Side-chain replacements in a nanobody against a RelE/StbE family toxin

The surface this nanobody covers is a stretch of beta sheet and its flanking loops, with aliphatic side chains in the middle and charged ones around them. It belongs to a type II toxin-antitoxin mRNA interferase of the RelE/StbE family, from Acidobacteriota.

The target sequence is: MKRIRWAAAAADDLEAIHDYLQKHYPASTKSTIHRLYDAARSLRRMPYRGRTGVTEGTRELVLAPLPYIIVYAVEQDVIHVFRVLHAAQDWQ

The starting nanobody is: QVQLQESGGGLVQAGGSLRLSCVASGRTISGDLMVWFRQAPGKERKFVAAIYYDYTFYAESVKGRFTISRDNAKNTVHLQMNSLKPEDTAVYYCHSLDVLTGESYWGKGTQVTVSS

Predicted structure:
Amino acid sequence: MKRIRWAAAAADDLEAIHDYLQKHYPASTKSTIHRLYDAARSLRRMPYRGRTGVTEGTRELVLAPLPYIIVYAVEQDVIHVFRVLHAAQDWQ
Amino acid sequence: QVQLQESGGGLVQAGGSLRLSCVASGRTISGDLMVWFRQAPGKERKFVAAIYYDYTFYAESVKGRFTISRDNAKNTVHLQMNSLKPEDTAVYYCHSLDVLTGESYWGKGTQVTVSS
């Protein structure tokens, strides 16, 4: 089973998602964050369940119908999570 | 330099339809998360619809009425808006996100006004 490592940007993404959910959907924040962690952790068992990404060497797990995308790479014994994106959170 | 140009807004009666377009220049958007947002006067900007490759996402308030699509050959994203309601009145913004870097780009917006 591969290890999982979170880039600083992915950790920042999760914090921003938490803040967004807490503001707009407070009752579902905890369960949604758990689903994101569980989806990312599933890559340890199923490293190739995401599609091949735009950037060479990356893969993307799309969590439809939820508008979340996990951008990651599979290396020897590590899953590197680079980003966790929510379609609505990047507007300002 | 990256630019997004929205078009297709206007005044329409309730129940009518409009088709918005967002043409990108300065970057190829085929691999971006493309999003439509809208902002009514005095309100915060709200998510409307998104497209990423063949995946589409919709706000509940527009599901079944709006359809997002992409024409990669023209570097363009569309929003087909049917069964329009007065509450759909807003400035509609196109947004492009590079999913790896987090760099994003905004259009200047196009006004949609739905009269009763």
């Amino acid at each position: 089973m591969k290890r999982i490592r979170w880039a600083a940007a992915a950790a920042d993404d999760l914090e921003a998602i938490h803040d967004y959910l807490q503001k707009h959907y407070p009752a579902s924040t905890k369960s949604t964050i758990h689903r994101l962690y569980d989806a990312a952790r599933s890559l340890r068992r199923m490293p190739y369940r995401g599609r091949t990404g735009v950037t060479e060497g990356t893969r993307e797990l799309v969590l439809a119908p939820l508008p979340y995308i996990i951008v990651y790479a599979v290396e020897q014994d590590v899953i590197h999570v680079f980003r966790v994106l929510h379609a609505a959170q990047d507007w300002q | 330099q990256v630019q997004l140009q929205e078009s297709g807004g206007g005044l329409v009666q309730a129940g009518g339809s409009l088709r918005l377009s967002c043409v990108a220049s300065g970057r190829t958007i085929s691999g971006d998360l493309m999003v439509w947002f809208r902002q009514a006067p005095g309100k915060e900007r709200k998510f409307v619809a998104a497209i990423y490759y063949d995946y589409t996402f919709y706000a509940e308030s527009v599901k079944g009425r709006f359809t997002i699509s992409r024409d990669n050959a023209k570097n363009t994203v569309h929003l087909q808006m049917n069964s329009l309601k007065p509450e759909d009145t807003a400035v509609y913004y196109c947004h492009s996100l590079d999913v790896l870097t987090g760099e994003s780009y905004w259009g200047k917006g196009t006004q949609v006004t739905v009269s009763s």

All structures and outcomes here come from computation, with nothing measured by experiment. Numbering runs sequentially along each chain and follows no antibody scheme.

At the start, the binder's CDR2 lies over target R51, E60, V62 and the A64 to P67 loop. L33 of CDR1 and the framework phenylalanines cover target I69, A87 and A88, while CDR3 reaches V71, F82, R83 and L85. Each round modifies the incumbent, the best design so far, and replacements are kept only when they improve on it.

In round 1, applying L33I+H95Y lowers predicted binding. Binder L33 rests against target I69 and A87, while H95 in CDR3 has no consistent partner. The variant cannot be placed reliably on the target, and either replacement could be responsible.

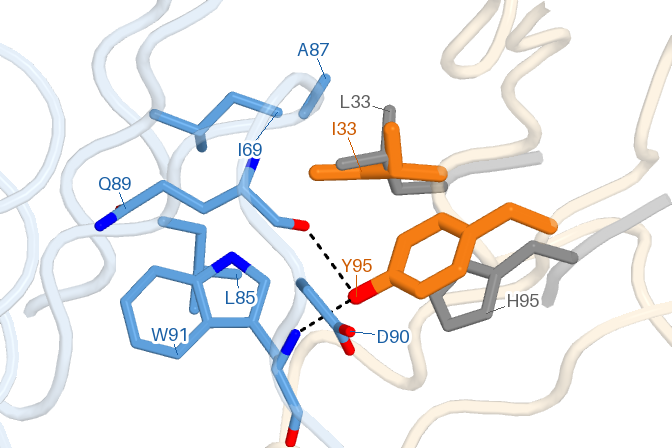
L33I+H95Y near target I69, A87 and W91, with old side chains gray, new ones orange and target residues blue. Throughout, dashed lines are the polar contacts of just the one model drawn; the text counts only contacts that most of the models share.

In round 2, the predicted effect of L97R is an improvement. This CDR3 leucine touches target L85; arginine keeps that contact and extends to W91. Its reach toward the indole probably outweighs the cost of bringing a positive charge near target R83. R97 is carried forward.

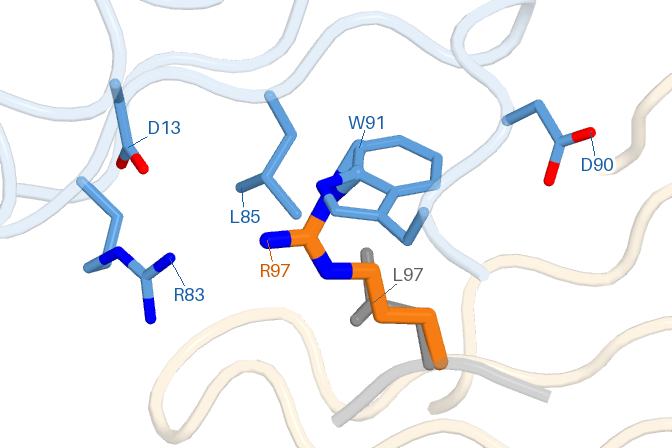
L97R with target R83, L85, D90 and W91.

Round 3 tests D54E, which is expected to come out ahead of the incumbent. Neither acid makes a persistent target contact from this CDR2 position, so the contacts leave the gain unexplained. E54 is kept.

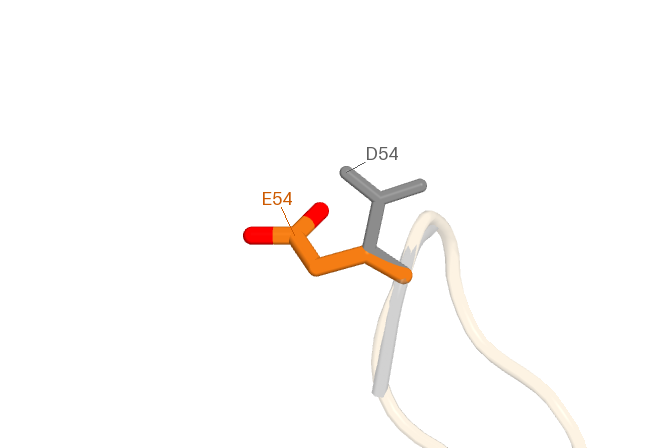
D54E, with no target residue near enough to be drawn.

Round 4, R97K, gives a computed loss of affinity. Lysine still lies against target W91 and near R83, but binder F37 loses target Q89, and binder F57 loses A64 and P65. Charge alone seems insufficient, and the flat guanidinium may suit this site better than an amine.

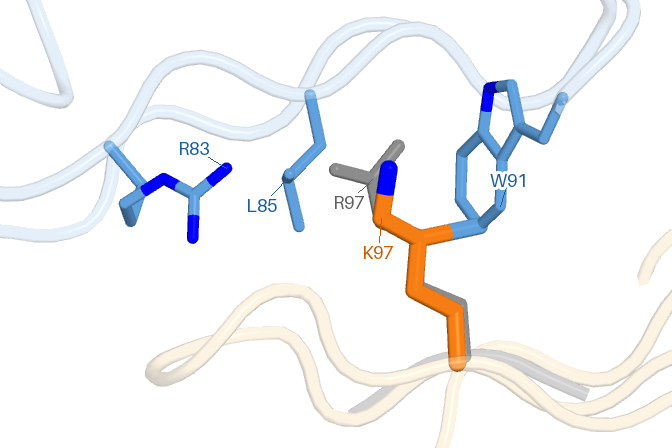
R97K beside target R83, L85 and W91.

In round 5, modelled binding after F57L+L100F is weaker. Binder F57 spans the target loop from A64 to P67, whereas leucine reaches only P67. In CDR3, F100 retains the leucine's contacts and adds target T58, while binder F37 lets go of A88 and Q89. Poorer coverage of the loop is a plausible cause, though the pair does not isolate it.

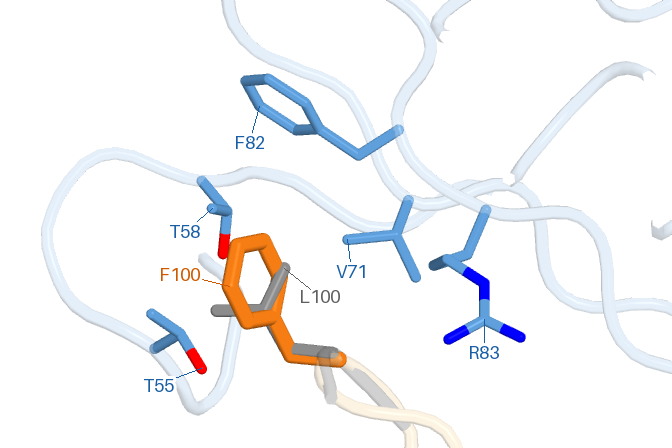
L100F among target T55, T58, F82 and R83.

What Y52W does in round 6 is sharply reduce predicted binding. The CDR2 tyrosine hydrogen bonds to target E60 and lies against V62 and I69. With tryptophan, no convincing complex emerges, perhaps because the fused ring cannot fit while also offering its donor to E60.

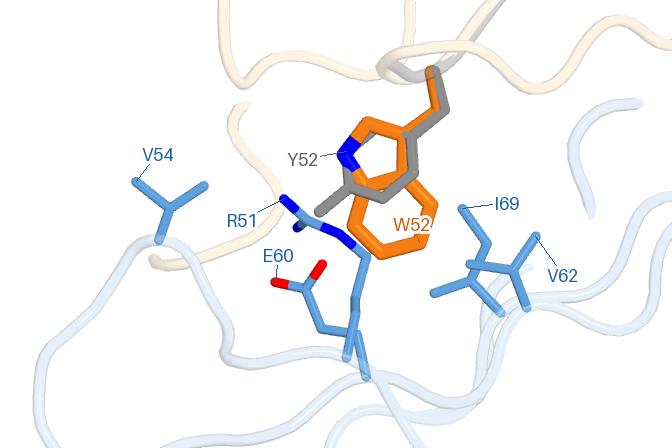
Y52W laid onto the earlier design's pose, with target E60, V62 and I69.

In round 7, applying F57Y+V99F sends predicted binding far down. Binder F57 covers the target's A64 to P67 loop, and V99 sits against target V71 and L85. Both replacements add bulk at nonpolar contacts, so crowding is possible, but the variant's placement is too uncertain to show where.

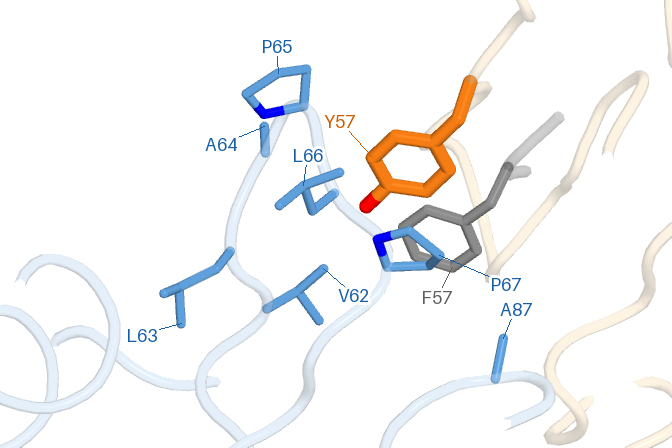
F57Y beside target A64, P65, L66 and P67.

In round 8, the computed effect of L33R is a large reduction. The leucine contacts target A87, and the arginine variant has no dependable binding geometry. A long, charged side chain is probably hard to accommodate on this nonpolar patch.

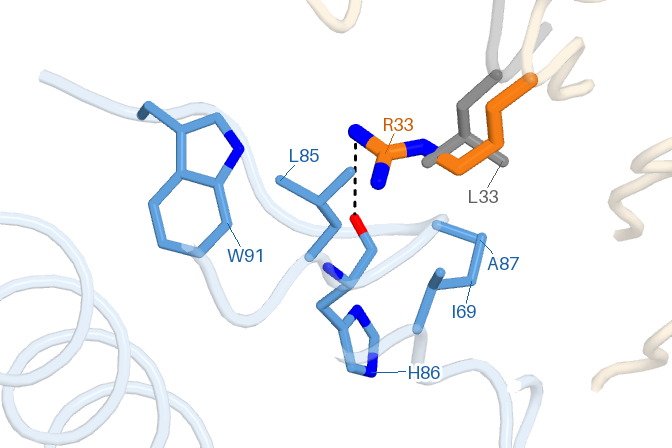
L33R near target I69, L85 and A87.

Round 9 tests H95M, which is predicted to fall behind the incumbent. Histidine grazes target W91, and methionine only brushes Q89. Binder R97 gains hydrogen bonds to the backbone of target H86 and Q89 and moves clear of R83, but binder L100 loses target F82. These mixed changes give no clear explanation.

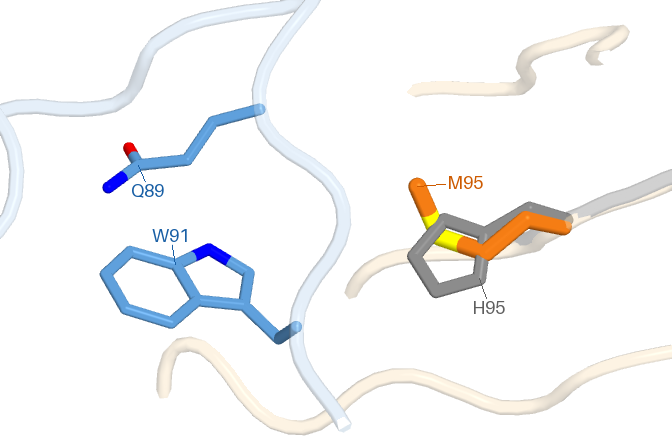
H95M with target Q89 and W91.

Round 10, S104F, leaves computed affinity about the same. The CDR3 serine only skims target W91 and Q92, while phenylalanine packs against both. Extra contact with the target's C-terminal tail apparently buys little, and S104 stays.

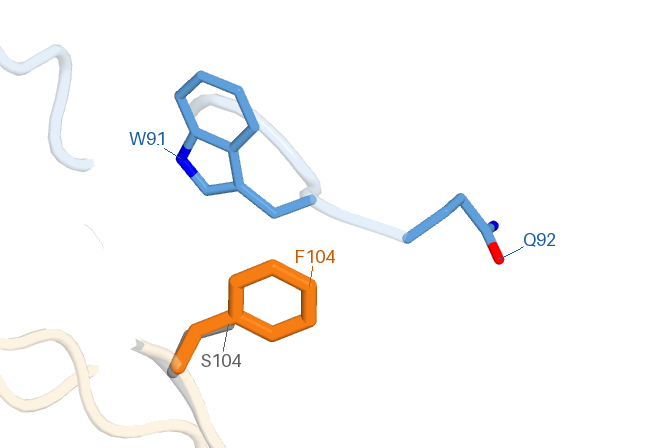
S104F beside target W91 and Q92.

In round 11, modelled binding after A50S+F57L is much weaker. In CDR2, A50 lightly touches target A87 and F57 covers the A64 to P67 loop; the variant's own contacts cannot be trusted. Leucine at 57 again accompanies a loss, although a hydroxyl near nonpolar A87 could also contribute.

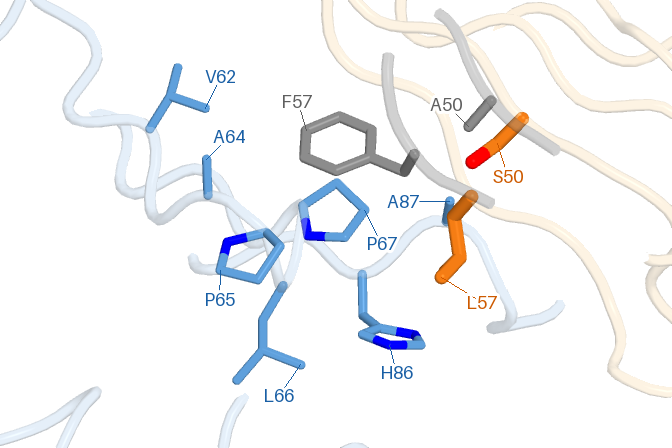
A50S+F57L with target A64 to P67 and A87.

What Y52H does in round 12 is greatly improve predicted binding. Histidine keeps the hydrogen bond to target E60 and the contact with I69, but gives up packing against E60 and V62. Neighbouring binder Y53 now also hydrogen bonds to E60 and lies against it. Binder F57 gains target A87, while binder F37 loses A88. Given the tryptophan result, the likely reading is that a smaller ring preserves the polar bond and lets its neighbours settle closer. H52 joins the incumbent.

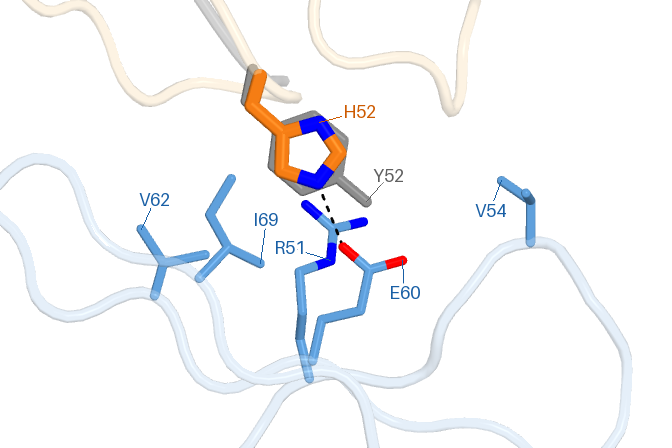
Y52H among target E60, V62 and I69.

In round 13, applying E54P cuts predicted binding steeply. In the present incumbent, binder E54 forms a salt bridge with target R51, which proline scarcely reaches. Binder Y53 gains a backbone hydrogen bond to R51 but loses its packing on R51 and V54 and its bond to E60. Besides removing the charge, proline probably distorts CDR2.

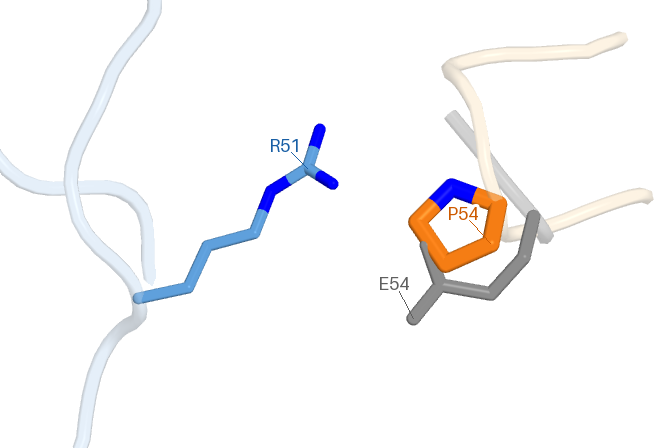
E54P beside target R51.

In round 14, the computed effect of L33Y+A50L is a large reduction. Both original residues sit by target A87, with A50 making only glancing contact. Enlarging them together may overfill that space, though there is no reliable complex to confirm it.

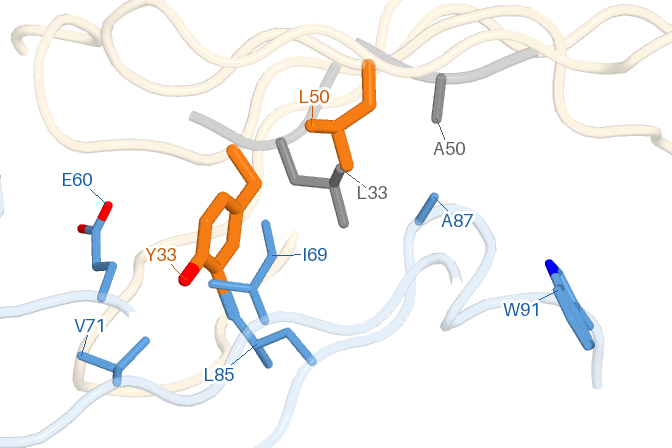
L33Y+A50L near target I69, L85 and A87.

Round 15 tests E54A, which is expected to trail the incumbent. The salt bridge to target R51 disappears and binder F57 loses A87, although binder L33 and F37 regain I69 and A88, respectively. The loss is smaller than with proline, suggesting that charge and backbone shape both matter.

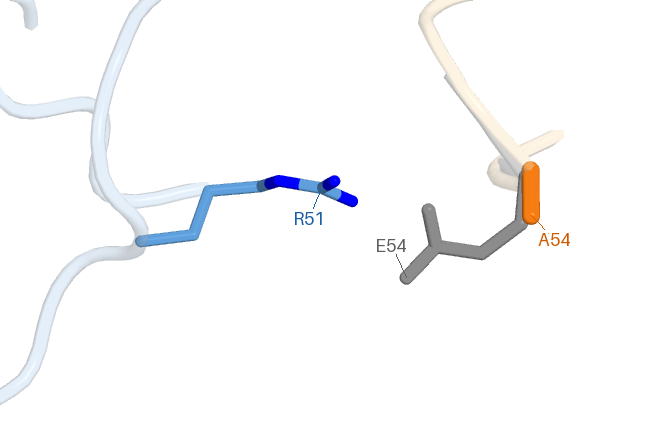
E54A beside target R51.

Round 16, Y53T, brings no real change in computed affinity. Tyrosine lies across target R51, V54 and E60, hydrogen bonding to E60 and the V54 backbone. Threonine touches only R51 but forms a hydrogen bond with it, which may compensate. Y53 stays.

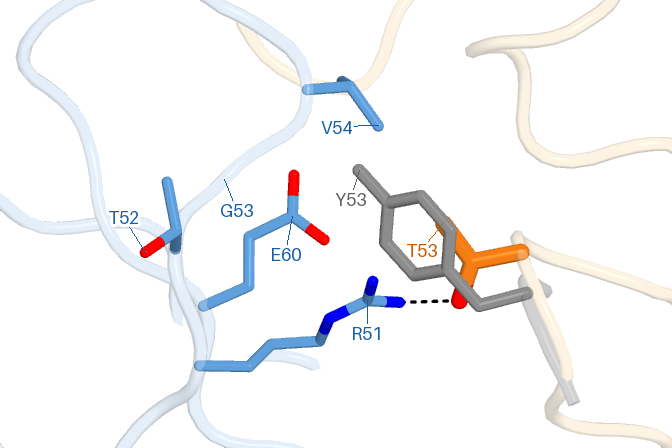
Y53T with target R51, V54 and E60.

In round 17, modelled binding after L33V+F57I is much weaker. Valine keeps the leucine's contact with target A87, whereas isoleucine holds L66 and P67 but loses A64 and A87. That points toward the missing ring at binder position 57, without clearing the valine.

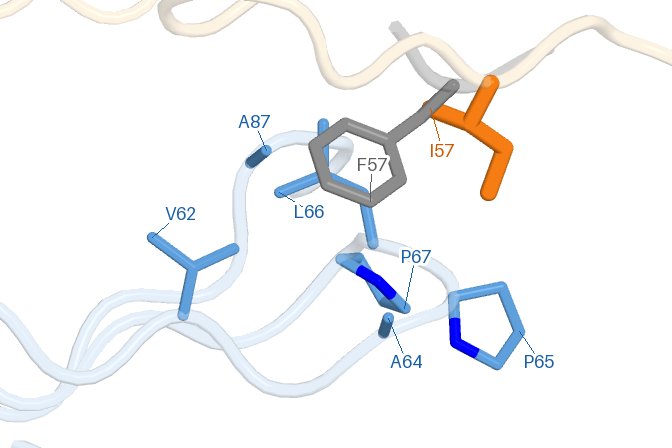
F57I beside target A64, L66, P67 and A87.

What T28S+G102N does in round 18 is improve predicted binding. Position 28 in CDR1 has no lasting target contact either way. In CDR3, asparagine packs against target R83, which glycine hardly touches, and binder L33 regains I69. The added packing is a reasonable explanation, but neither replacement is tested alone. Both are kept.

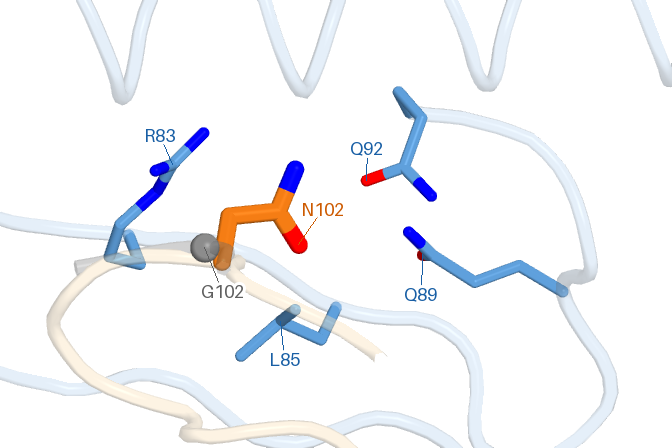
G102N with target R83, L85, Q89 and Q92.

The best design carries T28S+Y52H+D54E+L97R+G102N. It is predicted to bind far better than the start, with a confidently modelled interface.

Its sequence is: QVQLQESGGGLVQAGGSLRLSCVASGRSISGDLMVWFRQAPGKERKFVAAIHYEYTFYAESVKGRFTISRDNAKNTVHLQMNSLKPEDTAVYYCHSRDVLTNESYWGKGTQVTVSS

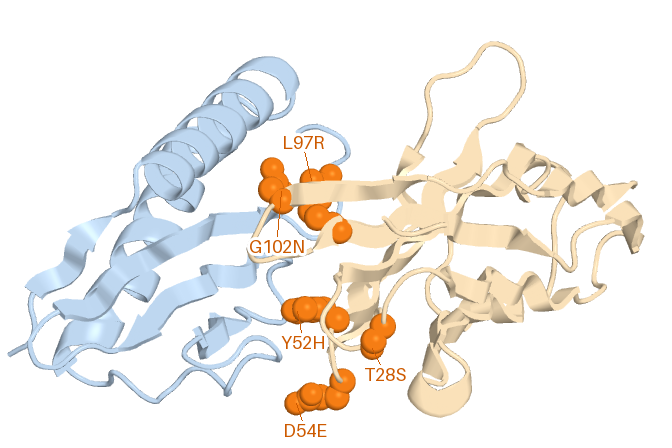
The final complex, with the target pale blue, the binder pale orange and side chains that differ from the start as orange spheres.

For this target, the predictions favor a closely fitted nonpolar centre with polar partners around it. In the centre, binder L33 meets target I69 and A87, V99 meets V71 and L85, and the ring of F57 covers the A64 to P67 loop. On the CDR2 side, they favor a compact hydrogen-bonding histidine at 52 for target E60 and a glutamate at 54 for R51, while 53 accepts tyrosine or threonine. In CDR3, they prefer arginine at 97 to leucine or lysine, beside target L85, Q89 and W91, and asparagine at 102 may help against R83.

The predictions argue against tryptophan at binder position 52, proline or alanine at 54, arginine at 33 and methionine at 95, and show no benefit from a ring at 104. Every variant that alters L33, A50, F57 or V99 also fares worse, so although most of that evidence comes from paired replacements, the predictions favor leaving those residues as they are.